Recognition of a Cupin Domain Protein by a Designed Minibinder

A surface that mixes exposed strands, charged loops and hydrophobic side chains poses a chemical problem: a partner must cover the nonpolar groups while compensating the polar ones for the water they lose. An 84-residue minibinder faced such a site on a cupin domain protein from Coriobacteriia.

Target sequence: MGLRNLPTDVARTLTSLIDDAEPGRISSCSLTRLSDACQITLLSFAAGESVSDEEYPADTMYYLLEGCASITFAQEGRAPVPLAAGEVFLVPAGVRHAVEPAGAIKLLQLSL

Starting binder sequence: SKKAKMSFKPKSLGSLSFFVELYLESAPVLKENFGVEDVDDYFWYIGFPAPNVMVAIPTLGDKRVRLIARVDKDGVAFVDIEEQ

Backbone model:
């Protein structure tokens, strides 16, 4: 089976499937197997946490579930993209970027 | 408490990219030495206390294992693993 760690008994929100991260931490719950070509990950960032210098060989979608964030780019002169809860953004394969929350967030990351 | 060590050379030091590599590299060590049968069943708590240091803590119920990866000047990650 390709999908993991999802409910099969009662429907739940994605945000309920991952606890708020401990201070100073990011928490990660994979919804796919490590070996799958498609990676789907549920992430929770404590306030003050960010990820930088991200670059993937596959297209990567960020779906912000809770909170506010910006996606910033290594390309000089490229403006940050604000992302609010309920919004999605696609970072194409090979585009170097960072995810910079404004406070705590939860997001779904999908790489195909 | 049970302890182990491993090392690998990451291709990227982007935060999540580095975590994914640690996740892949550590899976057999965690299975063999810590009874972590499937890393995909675990919630992973991740921290970056310094630019060259990552802490990762796979957790399922009461089971917690702490990995501390430190990247040296040659780009090699040295990982200390300890059952919590």
């Amino acid at each position: 089976m390709g999908l993991r760690n999802l409910p099969t008994d009662v429907a739940r929100t994605l945000t309920s499937l991952i606890d708020d991260a401990e201070p100073g931490r990011i928490s990660s719950c994979s919804l796919t197997r490590l070996s799958d070509a498609c990676q789907i990950t549920l992430l929770s960032f404590a306030a003050g946490e960010s990820v930088s210098d991200e670059e993937y060989p596959a297209d990567t979608m960020y779906y912000l579930l809770e909170g506010c964030a910006s996606i910033t780019f290594a390309q000089e002169g490229r403006a940050p993209v604000p992302l609010a809860a309920g919004e999605v953004f696609l970072v194409p394969a090979g585009v170097r970027h960072a995810v910079e929350p404004a406070g705590a967030i939860k997001l779904l990351q999908l790489s195909l | 408490s049970k302890k182990a060590k491993m090392s690998f050379k990451p291709k990227s030091l982007g935060s999540l990219s580095f975590f994914v590599e640690l996740y892949l590299e550590s899976a057999p060590v965690l299975k063999e030495n810590f009874g972590v049968e499937d890393v995909d069943d675990y919630f992973w708590y991740i921290g970056f206390p310094a630019p060259n240091v990552m802490v990762a803590i796979p957790t399922l119920g009461d089971k917690r294992v702490r990995l501390i990866a430190r990247v040296d000047k040659d780009g090699v990650a040295f990982v200390d693993i300890e059952e919590q």

All structures and binding effects described here were predicted by computation rather than measured. Each mutant was compared with the baseline, the best design up to that point.

1. F43E replaced a phenylalanine in the binder's second strand that rested against target Cys29. Once it was introduced, the predicted interaction strengthened greatly, and the mutant became the baseline. Glu43 lay against target Ser27 and near the like charge of target Asp19, contacts that did not explain the gain.

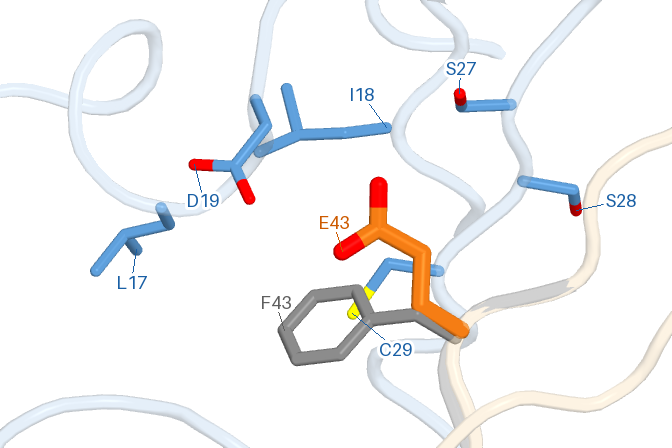
F43E near target Asp19, Ser27 and Cys29, with the old side chain gray, the new one orange and target residues blue. Here and below, any dashes link polar atoms that lie close in one sampled model; the text goes by what most predictions agree on, which may be fewer bonds.

2. R64P replaced an arginine in the binder's fourth strand that formed a salt bridge with target Glu22. Predicted binding suffered, and Arg64 was kept. Proline made no lasting target contact; the lost ion pair or a distorted strand may have been responsible.

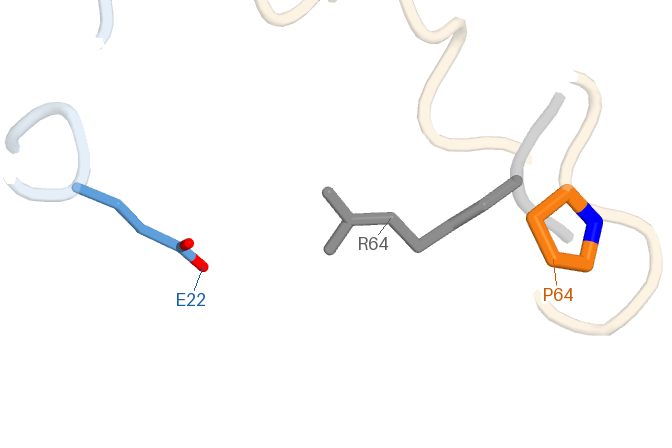
R64P beside target Glu22.

3. Y23K changed a tyrosine in the binder's first helix that leaned on target Leu34. Computed binding went up, and the mutation was carried forward. Lys23 still touched Leu34 and added a hydrogen bond to target Ser30, suggesting that a slender, flexible chain suited this spot better than a ring.

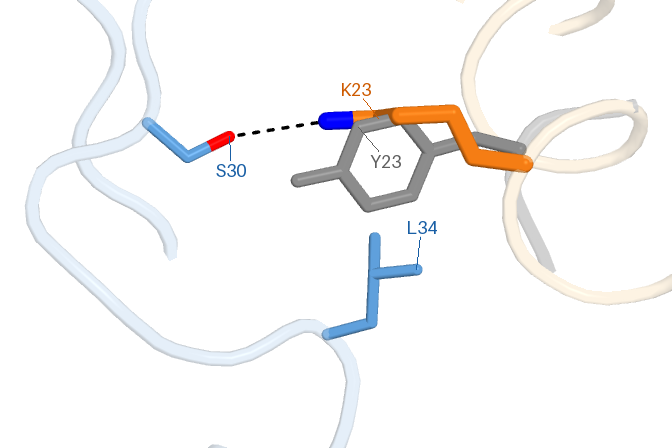
Y23K beside target Ser30 and Leu34.

4. G14E altered a binder loop glycine whose backbone bonded to that of target Asp53. Modelled engagement was reduced, so Gly14 stayed. Glu14 touched target Asp53 and Glu54 and paired with Arg96, but approached the negative Glu55. Binder Ser15 and Ser17 lost backbone hydrogen bonds, probably because a side chain disturbed the loop's fit.

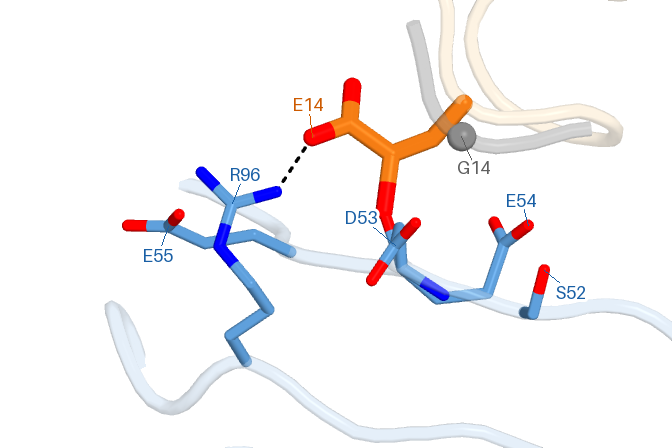
G14E among target Asp53, Glu54, Glu55 and Arg96.

5. W44Q replaced a tryptophan in the binder's second strand that paired, backbone to backbone, with target Ser28. The mutant's expected affinity sank far below the baseline. The backbone bond survived, and small contact changes at binder Asp40 and Glu43 did not account for so large a loss.

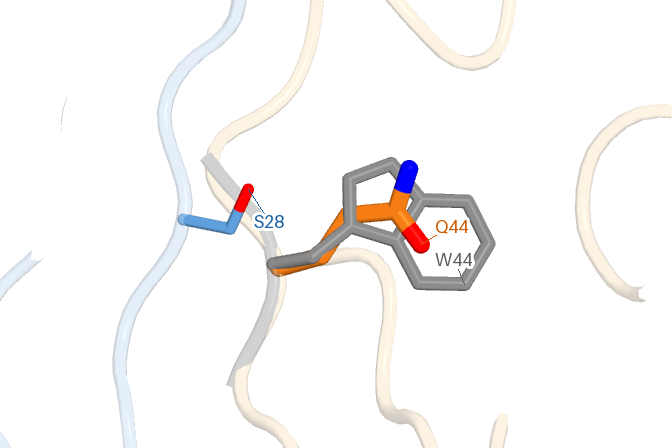
W44Q beside target Ser28.

6. W44T put threonine, usually comfortable in strands, in place of the same tryptophan opposite target Ser28. The binder was predicted to bind far less readily, and Trp44 was retained. The backbone bond again persisted, so the large ring may have served to support the binder's own fold.

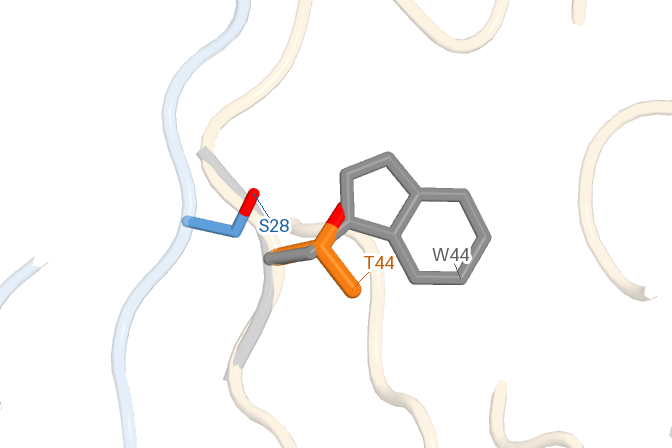
W44T beside target Ser28.

7. D40P changed a binder loop aspartate that touched target Arg4 and Arg33 and hydrogen-bonded to Asn5 and the Leu34 backbone. With proline in place, the modelled interaction weakened sharply, and the baseline stood. Pro40 merely touched Leu34, and binder Asp38 lost its salt bridge to Arg33. Proline's lack of both an amide hydrogen and a polar side chain was a plausible cause.

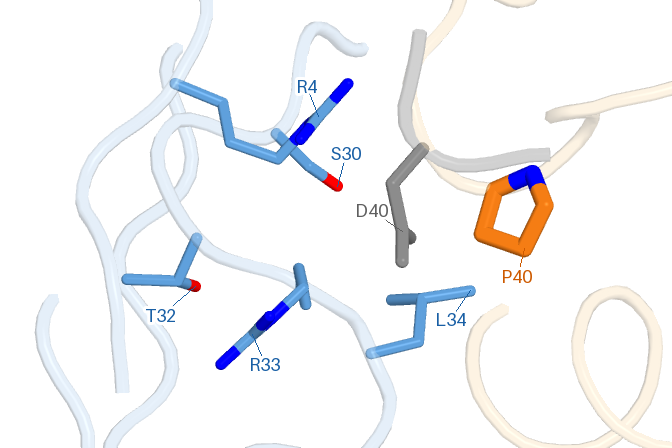
D40P among target Arg4, Arg33 and Leu34.

8. K23M replaced the binder's helical lysine that bonded to target Ser30 and lay against Leu34. Predicted binding was essentially unaffected, and Lys23 remained. Methionine kept only the Leu34 contact, while a salt bridge to target Arg4 passed from binder Asp38 to Asp40. The Ser30 bond thus appeared dispensable.

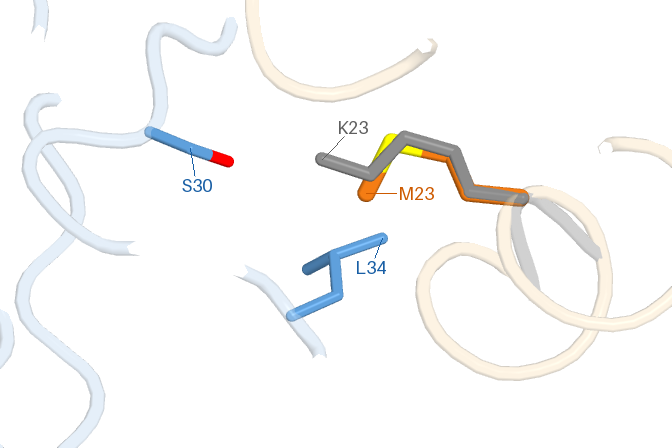
K23M beside target Ser30 and Leu34.

9. Y45H changed a tyrosine in the binder's second strand that rested on target Ser27. Computed binding rose, and His45 entered the baseline. Histidine formed a hydrogen bond to Ser27, its smaller polar ring perhaps offering the hydroxyl a better-placed partner.

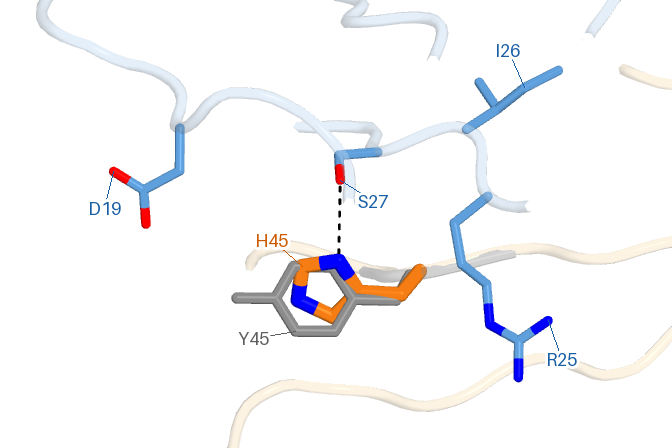
Y45H near target Arg25, Ile26 and Ser27.

10. G47Q added a side chain where the binder's second strand only grazed target Gly24 and Arg25. Modelled engagement was comparable to the baseline, which kept Gly47. Glutamine lay along Arg25 and hydrogen-bonded to it, possibly repaying no more than the cost of ordering and desolvating it.

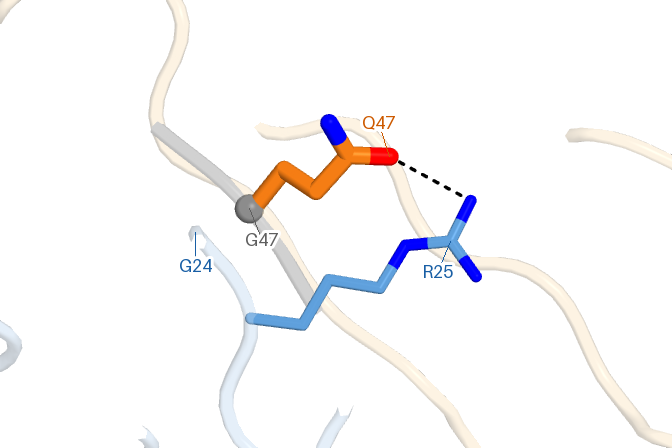
G47Q beside target Gly24 and Arg25.

11. G14T/I46V altered the binder's loop glycine and a second-strand isoleucine, whose backbones bonded to target Asp53 and Ile26, respectively. Expected affinity fell below the baseline, and neither mutation was kept. Val46 preserved its bond, but Thr14 only touched Asp53, and binder Ser15 and Ser17 lost backbone bonds. The resemblance to G14E implicated position 14, although neither mutation was tested alone.

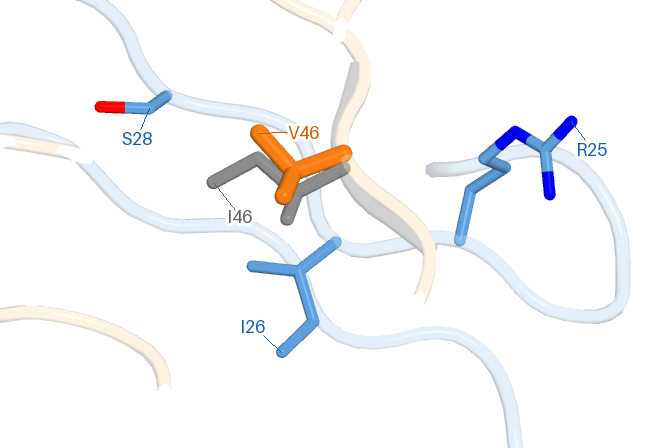
I46V near target Arg25, Ile26 and Ser28.

12. L16K/D38Q replaced a leucine in the binder's first helix, nestled among target Leu43, Val51 and Glu54, and a loop aspartate paired with target Arg4 and Arg33. The mutant was predicted to bind far less readily and was set aside. It could not be placed reliably on the target. Burying a charge and removing salt bridges could both have hurt, but their shares were unresolved.

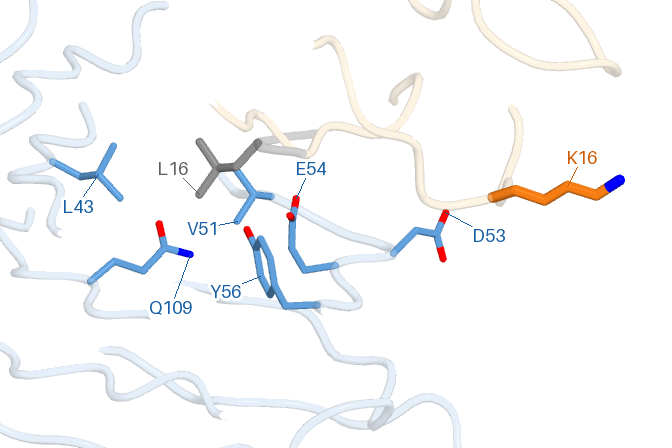
L16K, laid onto the baseline pose, among target Leu43, Val51, Glu54 and Tyr56.

13. D40I replaced the binder loop aspartate, then bonded to target Asn5 and Leu34 and touching Arg33. Once isoleucine was introduced, the computed interaction weakened greatly, so Asp40 stayed. Ile40 found no stable contact, the binder shifted, and its Gly14, Ser15 and Ser17 lost backbone bonds. The aspartate apparently helped to position the whole interface.

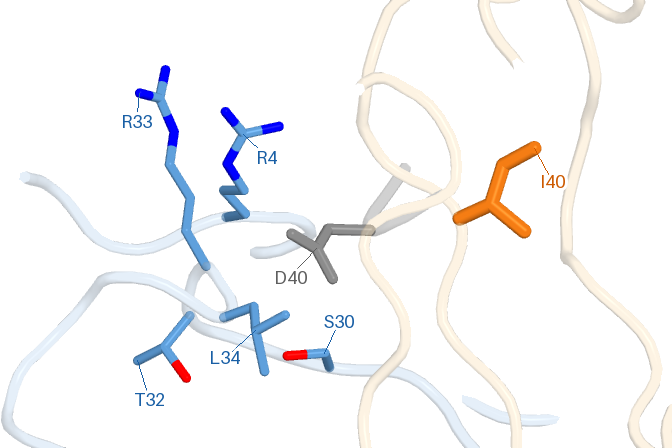
D40I among target Arg4, Arg33 and Leu34.

14. L13F enlarged a binder loop leucine that only brushed target Asp53. Predicted binding was about the same, and Leu13 was kept. Phenylalanine made equally little contact, consistent with a peripheral position.

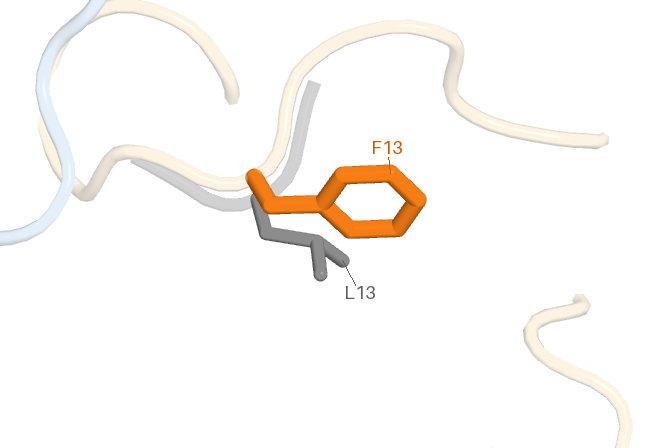
L13F, with no target residue close enough to be drawn.

15. V20T/E43F changed a first-helix valine that skimmed target Leu34 and the binder's strand glutamate that lay against target Ser27, near Asp19. Computed binding went up, and both mutations entered the baseline. Thr20 still scarcely reached Leu34, while Phe43 settled against target Ile18 and Cys29, and binder Phe19 met target Ser28. Nonpolar packing and relief of repulsion may have helped. Yet glutamate had been far better in the first mutant, so the gain may have depended on Thr20 or the intervening mutations.

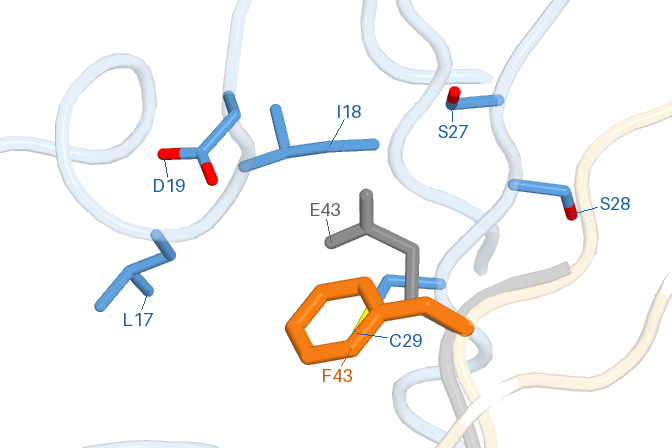
E43F near target Ile18, Asp19, Ser27 and Cys29.

16. D40N/H45Q altered the binder's loop aspartate, in contact with target Arg4, Asn5, Arg33 and Leu34, and its strand histidine, bonded to target Ser27. Modelled engagement was reduced, and the baseline held. Gln45 kept a bond to Ser27, while Asn40 left Arg4 and traded the Leu34 bond for bonds to target Ser30 and Thr32. Losing negative charge near the arginines was a possible cause, though the mutations were not separated.

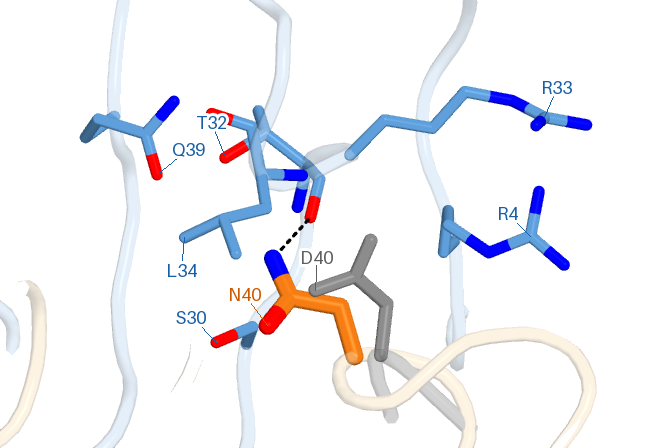
D40N among target Arg4, Ser30, Thr32, Arg33 and Leu34.

17. L24E/I46F replaced a leucine in the binder's first helix, at the fringe of target Leu34, and the strand isoleucine paired with target Ile26. Expected affinity stayed roughly level, and neither mutation was adopted. Glu24 remained marginal, and Phe46 preserved both the backbone bond and the packing against Ile26, suggesting tolerance at these positions.

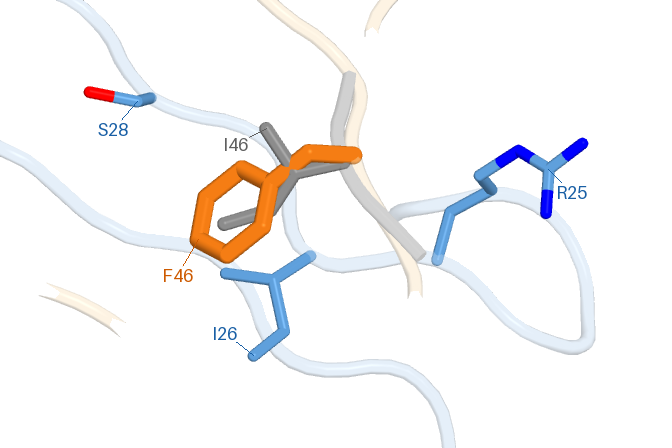
I46F near target Arg25, Ile26 and Ser28.

The best design was the fifteenth mutant, which differed from the start by V20T/Y23K/Y45H, position 43 having returned to phenylalanine. It was predicted to bind far better than the start, with a confidently modelled interface.

Final binder sequence: SKKAKMSFKPKSLGSLSFFTELKLESAPVLKENFGVEDVDDYFWHIGFPAPNVMVAIPTLGDKRVRLIARVDKDGVAFVDIEEQ

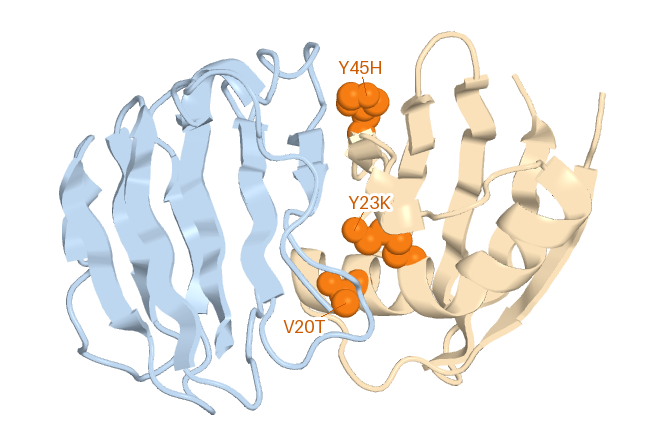
The final complex, with the target pale blue, the binder pale orange and side chains that differ from the start as orange spheres.

For this target, the predictions favored a binder that combined strand pairing, helix packing and an acidic loop. Binder positions 44 and 46 paired with the backbones of target Ser28 and Ile26, with tryptophan preferred at 44, a sizeable hydrophobic residue at 46 and histidine between them. In the helix, binder Ser15 and Ser17 bonded to the target loop around Glu54, Leu16 covered target Leu43 and Val51, and lysine or methionine at 23 met target Leu34. Binder Asp38, Asp40 and Asp41 faced target Arg4 and Arg33. The preference at binder position 43 remained uncertain and may have depended on context.

The predictions disfavored a side chain at binder position 14, smaller polar residues at 44, proline or isoleucine at 40, proline in place of Arg64, and charging position 16 while neutralizing 38. Added side-chain contacts did not ensure better predicted binding, particularly when backbone hydrogen bonds at the start of the helix were lost in exchange.